# A nanobody against the DUF6455 domain-containing protein from *Yoonia sediminilitoris*

Target, the DUF6455 domain-containing protein: MKPMGEPRKHYWQVLKMANATGTPLQAAFEDGDLGSADFADLITKCQRCPQPEKCSVILDRVRKLPDTPDFCPNRETYARLRRQA

Starting nanobody: QVQLQESGGGLVQAGGSLRLSCAASGTRSIIVEMGWYRQAPGKEREFVATIFVTGSTDYADSVKGRFTISRDNAKNTVYLQMNSLKPEDTAVYYCAVILLLNLARPYWGQGTQVTVSS

Backbone model:
């Protein structure tokens, strides 16, 4: 595959944030709580993040977060997926 | 194991059109990216087009404006609409996918032959 593009950067940010907050994306997909369109929305919303550099600094420094940072546009979605797990 | 089933290849005259399809099955993973590559005899496999789960697309310069990639996430199927075909487009076309479960390597189809006669 040809690697490239800003969507791939934000795709990795979504994965890192989900992992750091214990948000089970693959399990959510398997259980029907997250569709492919919902996953694409996480990436699209991440691209519109008001604090992308702050997010990167946080995720580079910690492996776990007690909750999703307040500035993250996906905060409520991650919280919902954790409750449904 | 993900299974990839390509279809739509064949023989067509220059200036004609073909539509390739590739259906992915046998996986419970989100398919993050789907794409098409091609290999002509005696040449290396080359990138044609990809489409990301967001709908974002990318094309090789040689096909831009003539080929259109699209995907149907409900069917886990990627399409390649090939218009204004040229003899240079003659190749085996391979479907490739990247899964959320295994980002380390793509999965490849067996390929479908496209032959463009002048």
């Amino acid at each position: 595959m040809k690697p490239m593009g800003e969507p791939r950067k934000h795709y990795w940010q979504v994965l890192k944030m989900a992992n750091a907050t214990g948000t089970p994306l693959q399990a959510a997909f398997e259980d029907g709580d997250l569709g492919s369109a919902d996953f694409a929305d996480l990436i699209t919303k991440c691209q519109r993040c008001p604090q992308p550099e702050k997010c990167s600094v946080i995720l580079d420094r910690v492996r776990k977060l007690p909750d999703t940072p307040d500035f993250c546009p996906n905060r409520e979605t991650y919280a919902r997926l954790r409750r449904q797990a | 194991q993900v299974q990839l089933q390509e279809s739509g290849g064949g023989l067509v005259q220059a200036g004609g059109s073909l539509r390739l399809s590739c259906a992915a099955s046998g996986t419970r993973s989100i398919i993050v990216e789907m794409g098409w590559y091609r290999q002509a005899p005696g040449k290396e496999r080359e990138f044609v087009a990809t489409i990301f789960v967001t709908g974002s697309t990318d094309y090789a310069d040689s096909v831009k404006g003539r080929f259109t990639i699209s995907r149907d996430n409900a069917k886990n199927t990627v399409y390649l609409q090939m218009n204004s075909l040229k003899p240079e487009d003659t190749a085996v076309y391979y479907c490739a996918v990247i899964l959320l479960l295994n980002l380390a390597r793509p999965y490849w189809g067996q390929g479908t032959q496209v032959t463009v006669s002048s």

Every structure described here is a model, and every effect was worked out by computation from the modelled interface; nothing was measured at the bench. Residues are numbered sequentially along each chain.

## The edge of CDR2 and the tip of CDR1

The first candidate carries D58T, a mutation at the far end of the binder's CDR2. In the starting design, which serves as the reference, Asp58 forms a salt bridge with the target's Lys2, close to the start of the target chain. Replacing it leaves predicted affinity about where it was, so the starting design remains the reference. Thr58 has no steady contact with the target, and two framework neighbours also let go of Lys2: Tyr37 loses a hydrogen bond to its backbone, and Phe47 no longer rests against it. Since losing all of this costs so little, the contacts around Lys2 probably contribute little to the predicted binding.

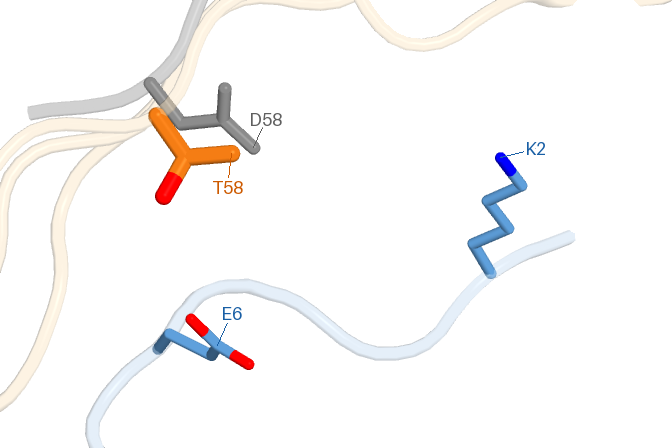
Close-up of D58T with the target's Lys2 and Glu6; the old side chain is gray, the new one orange and the target's residues blue. Each close-up shows one of several predicted models, with close polar atoms joined by dashes; the discussion ignores those that don't recur across predictions.

The next candidate tests R28Y, in the binder's CDR1. Arg28 hydrogen-bonds through its backbone to the target's Gln26, while its side chain lies against Glu30. The mutation is expected to help, and the candidate becomes the new reference. Tyr28 keeps the backbone hydrogen bond to Gln26 but gives up the contact with Glu30, and elsewhere the binder's Val53 now also touches the target's Ala40. An arginine beside a glutamate looks like a sensible pairing, so the contacts do not really explain the gain; they show only that the arginine side chain can be spared.

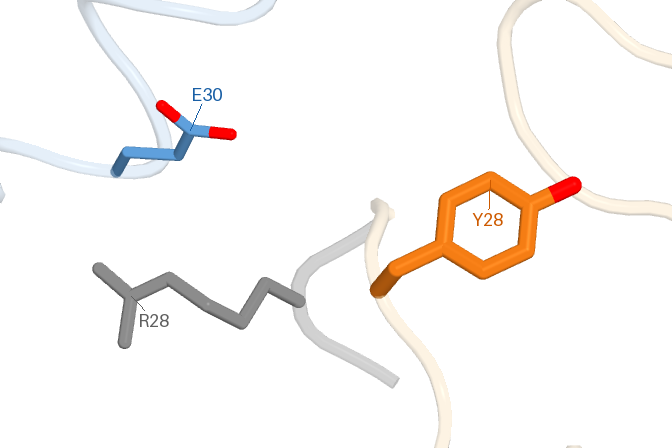
Close-up of R28Y with the target's Glu30.

V32A shortens a side chain further along CDR1. In the reference, Val32 sits against two aromatic residues of the target, Tyr11 and Phe39. The candidate is computed to be strongly unfavorable, and the reference stays as it was. With alanine here the model no longer settles on a reliable arrangement of the two proteins, so no replacement contacts can be described. The likely reason is lost hydrophobic surface: alanine is smaller than valine and offers less to the two aromatic rings.

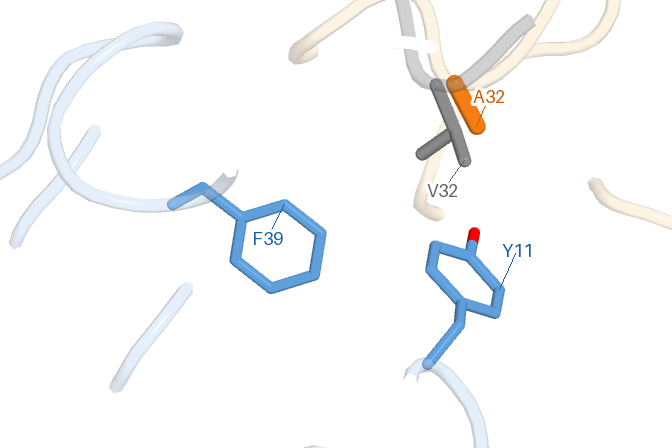
Close-up of V32A with the target's Tyr11 and Phe39.

Position 58 in CDR2 is now changed in a different way, by D58R, which reverses the charge instead of removing it. In the current reference, Asp58 makes only slight contact with the target's Lys2. This candidate ranks far worse in the predictions and is set aside. The modelled complex loses its definition, leaving no dependable view of Arg58. Charge offers a plausible explanation: a positive side chain is poorly suited to a neighbourhood that contains Lys2 and Arg8, whereas the neutral threonine tried earlier brought no such repulsion.

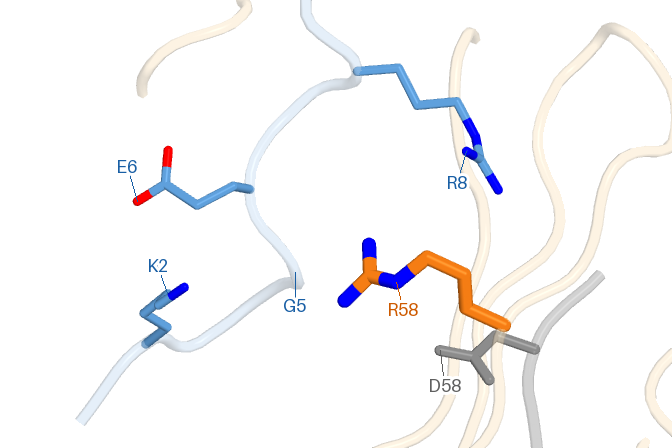
Close-up of D58R with the target's Lys2, Gly5, Glu6 and Arg8.

I30A returns to CDR1. Ile30 nestles among the target's Phe29, Ser36 and Phe39, a largely hydrophobic site. Cutting it back to alanine is expected to hurt badly, and the reference is unchanged. No trustworthy placement of the complex emerges with Ala30. Alanine probably leaves too little hydrophobic side chain to fill the space that isoleucine occupies.

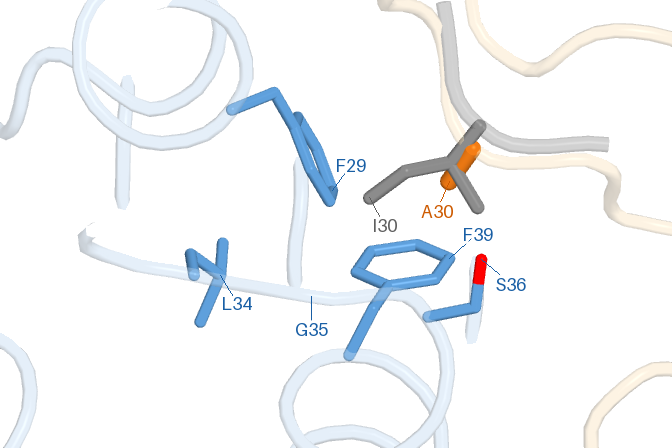
Close-up of I30A with the target's Phe29, Leu34, Gly35, Ser36 and Phe39.

A much gentler mutation at the same position, I30V, removes a single carbon from the side chain that touches Phe29, Ser36 and Phe39. Even so, the candidate is predicted to be a far weaker binder, and the reference holds. Again the model gives no arrangement firm enough to read contacts from. Valine is as hydrophobic in character as isoleucine but smaller, which suggests that the site depends on how well it is filled as well as on greasiness.

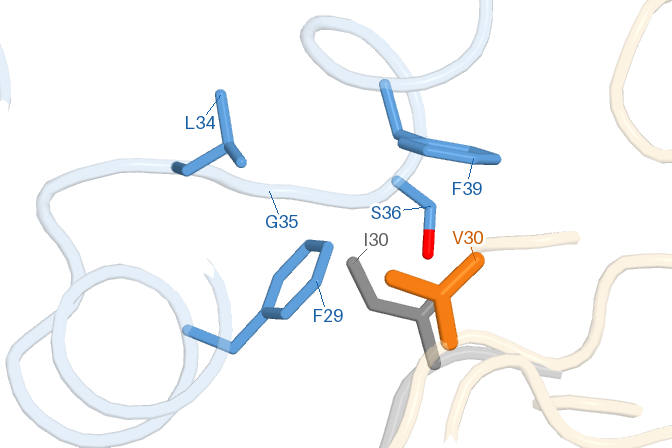
Close-up of I30V with the target's Phe29, Leu34, Gly35, Ser36 and Phe39.

## The start of CDR3 and the body of CDR2

A96L enlarges a small side chain near the start of the binder's CDR3. Ala96 has no steady contact with the target. The computed effect is close to nil, and the reference is kept. Leu96 makes no steady contact either, so the added hydrophobic bulk appears to find nothing on the target to work with.

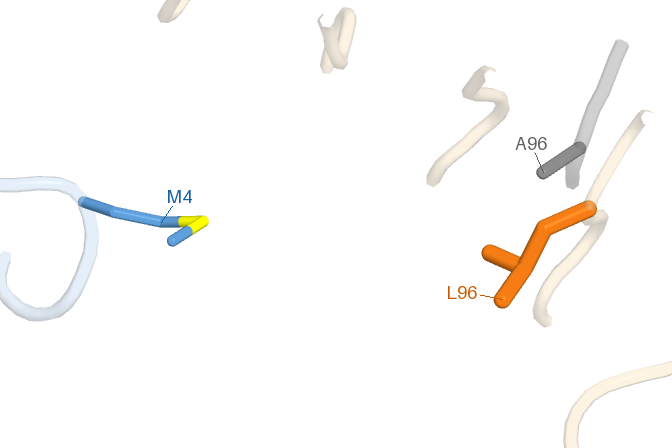
Close-up of A96L with the target's Met4.

T50F places a large aromatic ring at the start of CDR2, where Thr50 likewise has no steady contact with the target. Here predicted affinity falls, and the mutation is not carried forward. The model cannot place the complex with confidence, so what Phe50 touches is unknown. One reasonable inference is that phenylalanine is simply too bulky for a spot occupied by the much smaller threonine.

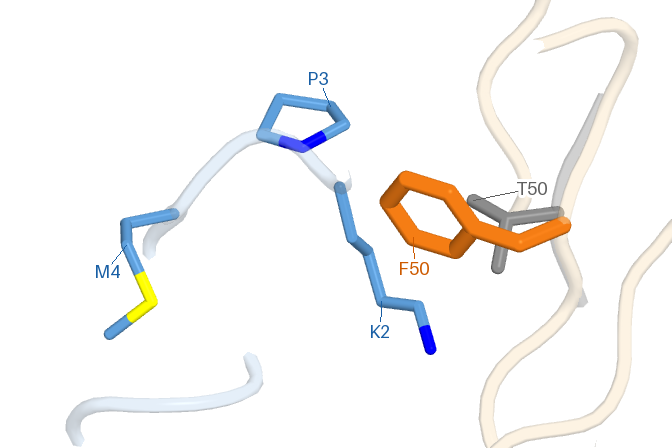
Close-up of T50F with the target's Lys2, Pro3 and Met4.

E33S removes a negative charge from CDR1. Glu33 formed a salt bridge with the target's Arg8 in the starting design, though in the current reference it only grazes Arg8 and Met4. The candidate ranks worse in the predictions, leaving the reference in place. Ser33 makes no more than a glancing contact with the target's Gly5. Serine is polar but uncharged, so it probably gives up a favorable attraction to the positive Arg8, even if that attraction is loosely formed in this model.

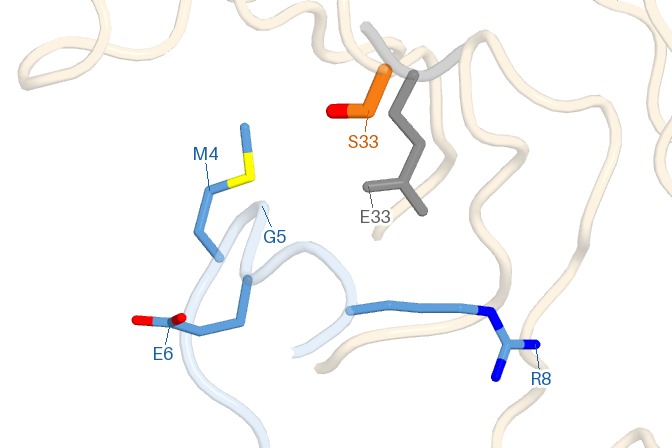
Close-up of E33S with the target's Met4, Gly5, Glu6 and Arg8.

T54I swaps a polar side chain in CDR2 for a larger, fully hydrophobic one. Thr54 rests on the target's Ala40 and Ile43, a setting where isoleucine might seem at home. The mutation is computed to be highly unfavorable, and the reference does not change. The complex is no longer modelled with confidence, so Ile54 has no contacts that can be trusted. Its extra bulk may not fit in the space that threonine fills, but nothing in the contacts confirms this.

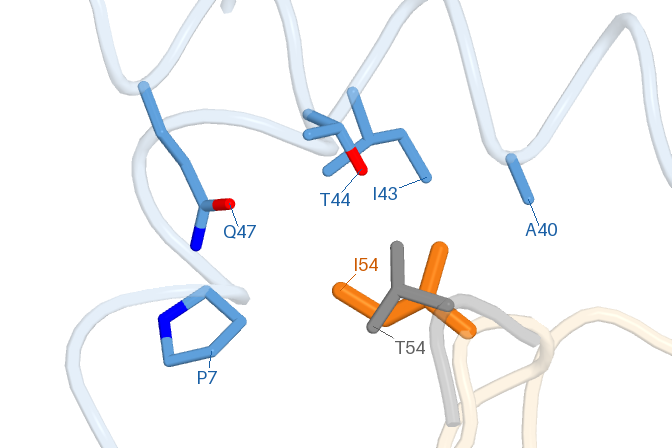
Close-up of T54I with the target's Pro7, Ala40, Ile43, Thr44 and Gln47.

I30F revisits the CDR1 isoleucine that contacts Phe29, Ser36 and Phe39, this time with a larger aromatic side chain. It is expected to hurt severely, and the reference stands. As with alanine and valine, no convincing arrangement of the complex results. Taken together, the three substitutions suggest a site matched to the size and shape of isoleucine: smaller side chains probably underfill it, and phenylalanine probably overfills it.

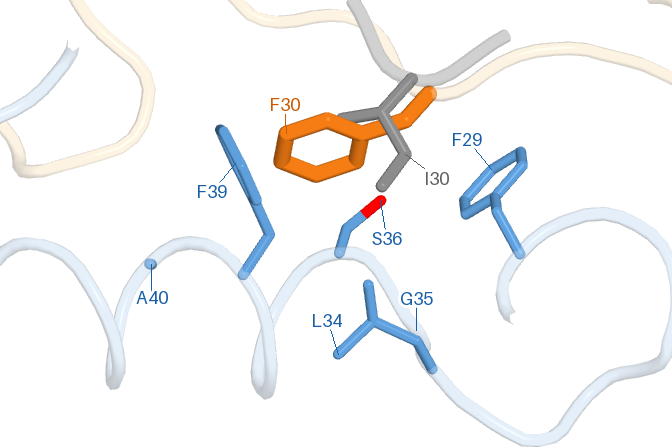
Close-up of I30F with the target's Phe29, Leu34, Gly35, Ser36, Phe39 and Ala40.

## The CDR3 tip and its neighbours in CDR1 and CDR2

L100Y changes a residue in the middle of CDR3. In the reference, Leu100 packs against the target's Phe39. The tyrosine candidate is predicted to bind more weakly, so leucine is retained. Tyr100 does reach more of the target, touching Tyr11, Leu15 and Gln26, but other parts of the binder lose their hold: Ser29 its hydrogen bond to Gln26, Ile30 its contact with Ser36, and Val53 its contact with Ala40. The larger, more polar tyrosine probably disturbs its surroundings by more than its own new contacts repay.

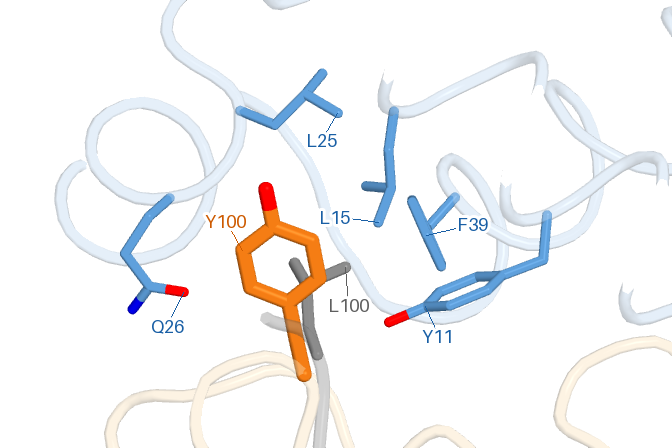
Close-up of L100Y with the target's Tyr11, Leu15, Leu25, Gln26 and Phe39.

E33W puts a large aromatic residue where Glu33 lightly touches the target's Met4 and Arg8. This candidate, too, ranks worse in the predictions and is dropped. The model offers no reliable position for Trp33. Like serine, tryptophan lacks the negative charge that suits Arg8, and its added size does not appear to compensate.

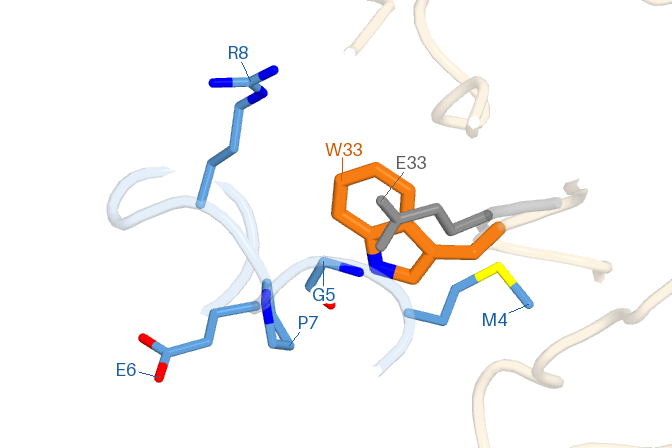
Close-up of E33W with the target's Met4, Gly5, Glu6, Pro7 and Arg8.

F52Y adds one hydroxyl group to an aromatic ring in CDR2. Phe52 packs against the target's Pro7, Tyr11 and Ile43. Predicted affinity rises, and the candidate becomes the new reference, now carrying R28Y and F52Y. The side chain of Tyr52 hydrogen-bonds to the backbone of Met4 and Gly5, and its ring lies against Gly5 and Pro7. The binder also shifts on the target: Val32 gains a backbone hydrogen bond to Tyr11, and Glu33 both hydrogen-bonds to Tyr11 and packs against it, while Ser29 loses its hydrogen bond to Gln26. Tyrosine probably helps by keeping the aromatic ring while adding a polar group, though the shift makes it hard to say how much of the gain comes from the new hydrogen bonds themselves.

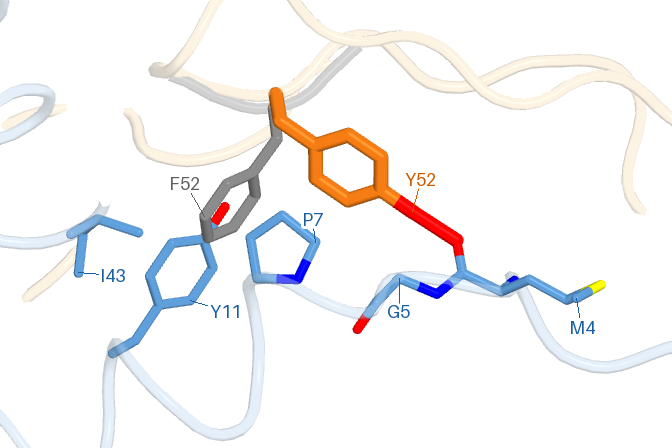
Close-up of F52Y with the target's Met4, Gly5, Pro7, Tyr11 and Ile43.

L101R exchanges a hydrophobic side chain in CDR3 for a long, positively charged one. Leu101 sits against the target's Gln26. The mutation is expected to help by a large margin, and it joins R28Y and F52Y in the new reference. Arg101 still packs on Gln26. Around it, Ser29 regains its hydrogen bond to Gln26, and Tyr52 now touches Arg8 and Tyr11. In exchange, Val32 loses its backbone hydrogen bond to Tyr11, Phe47 its contact with Pro3, and Val53 its contact with Phe39. A polar side chain is likely a better partner for polar Gln26 than leucine is, but the listed contacts do not fully account for so large an effect.

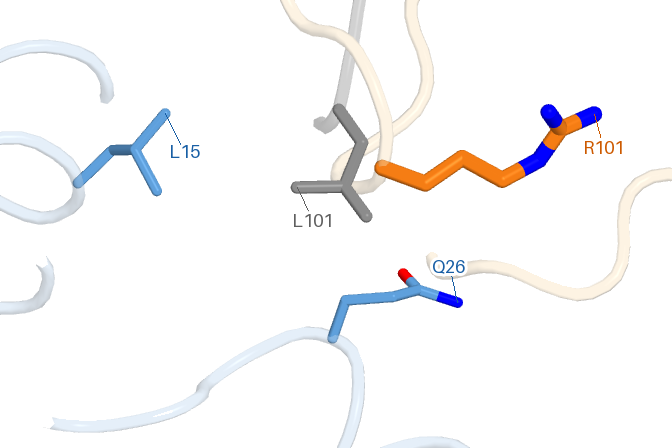
Close-up of L101R with the target's Leu15 and Gln26.

S29G strips the side chain from a CDR1 residue. Ser29 hydrogen-bonds to the target's Gln26. Without that side chain the candidate is expected to be a weaker binder, and the reference is retained. Gly29 only brushes against the target's Phe29. The simplest inference is that glycine, having no side chain hydroxyl, cannot replace the lost hydrogen bond.

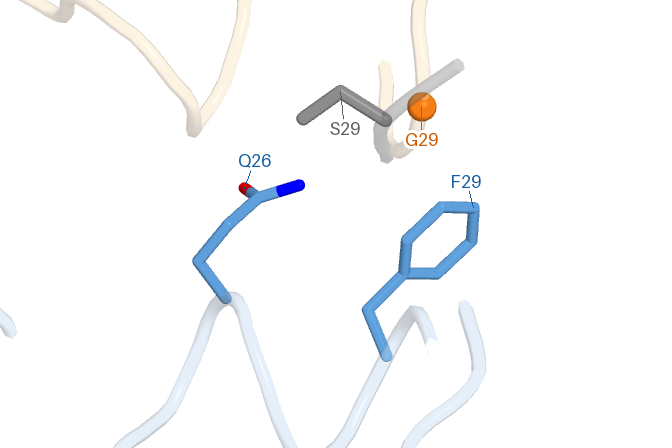
Close-up of S29G with the target's Gln26 and Phe29.

## The assembled interface

The best design overall is therefore the starting nanobody with R28Y, F52Y and L101R. It is predicted to be a far stronger binder than the starting design, and its interface is modelled with confidence.

Best design: QVQLQESGGGLVQAGGSLRLSCAASGTYSIIVEMGWYRQAPGKEREFVATIYVTGSTDYADSVKGRFTISRDNAKNTVYLQMNSLKPEDTAVYYCAVILLRNLARPYWGQGTQVTVSS

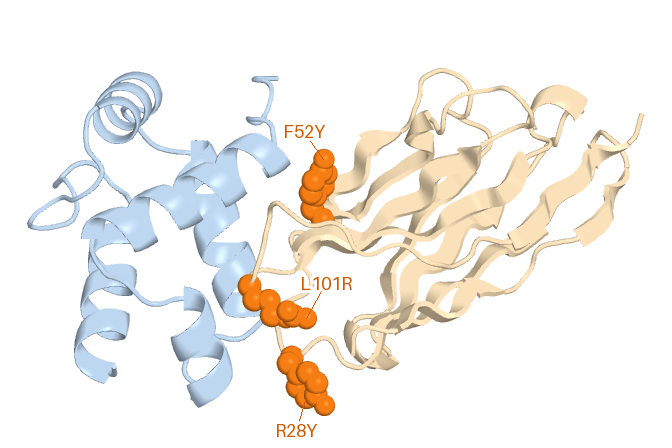
The whole complex of the best design, with the target in pale blue, the binder in pale orange and the side chains that differ from the start shown as orange spheres.

## What this target wants from a binder

The predictions favor a hydrophobic core supported by a few well-placed polar groups. In the binder's CDR1, Ile30 fits among the target's Phe29, Leu34, Gly35, Ser36 and Phe39, and it is best left alone: alanine, valine and phenylalanine are all predicted to be much worse. Val32, against Tyr11 and Phe39, needs more bulk than alanine provides. In CDR3, Leu100 serves better than tyrosine beside Leu25 and Phe39. Leu103 also packs on Tyr11, Trp12 and Leu15, but no substitution tests its importance.

Around that core, side chains should match their polar partners. A negative charge at position 33 suits Arg8, and neither serine nor tryptophan replaces it well. Tyrosine at position 52 is favored over phenylalanine, keeping an aromatic surface for Pro7 and Tyr11 while adding a hydroxyl. Near Gln26, arginine at position 101 is strongly favored over leucine, and serine at position 29 over glycine. Tyrosine at position 28 is preferred to arginine, for reasons the contacts leave open.

Extra bulk is a risk where the binder already fits closely. Thr54, against Ala40 and Ile43, should not become isoleucine, and Thr50 should not become phenylalanine. Near Lys2, losing the negative charge at position 58 is tolerated, but introducing a positive one is not. Position 96 offers little to gain from leucine, since neither side chain tried there makes steady contact with the target.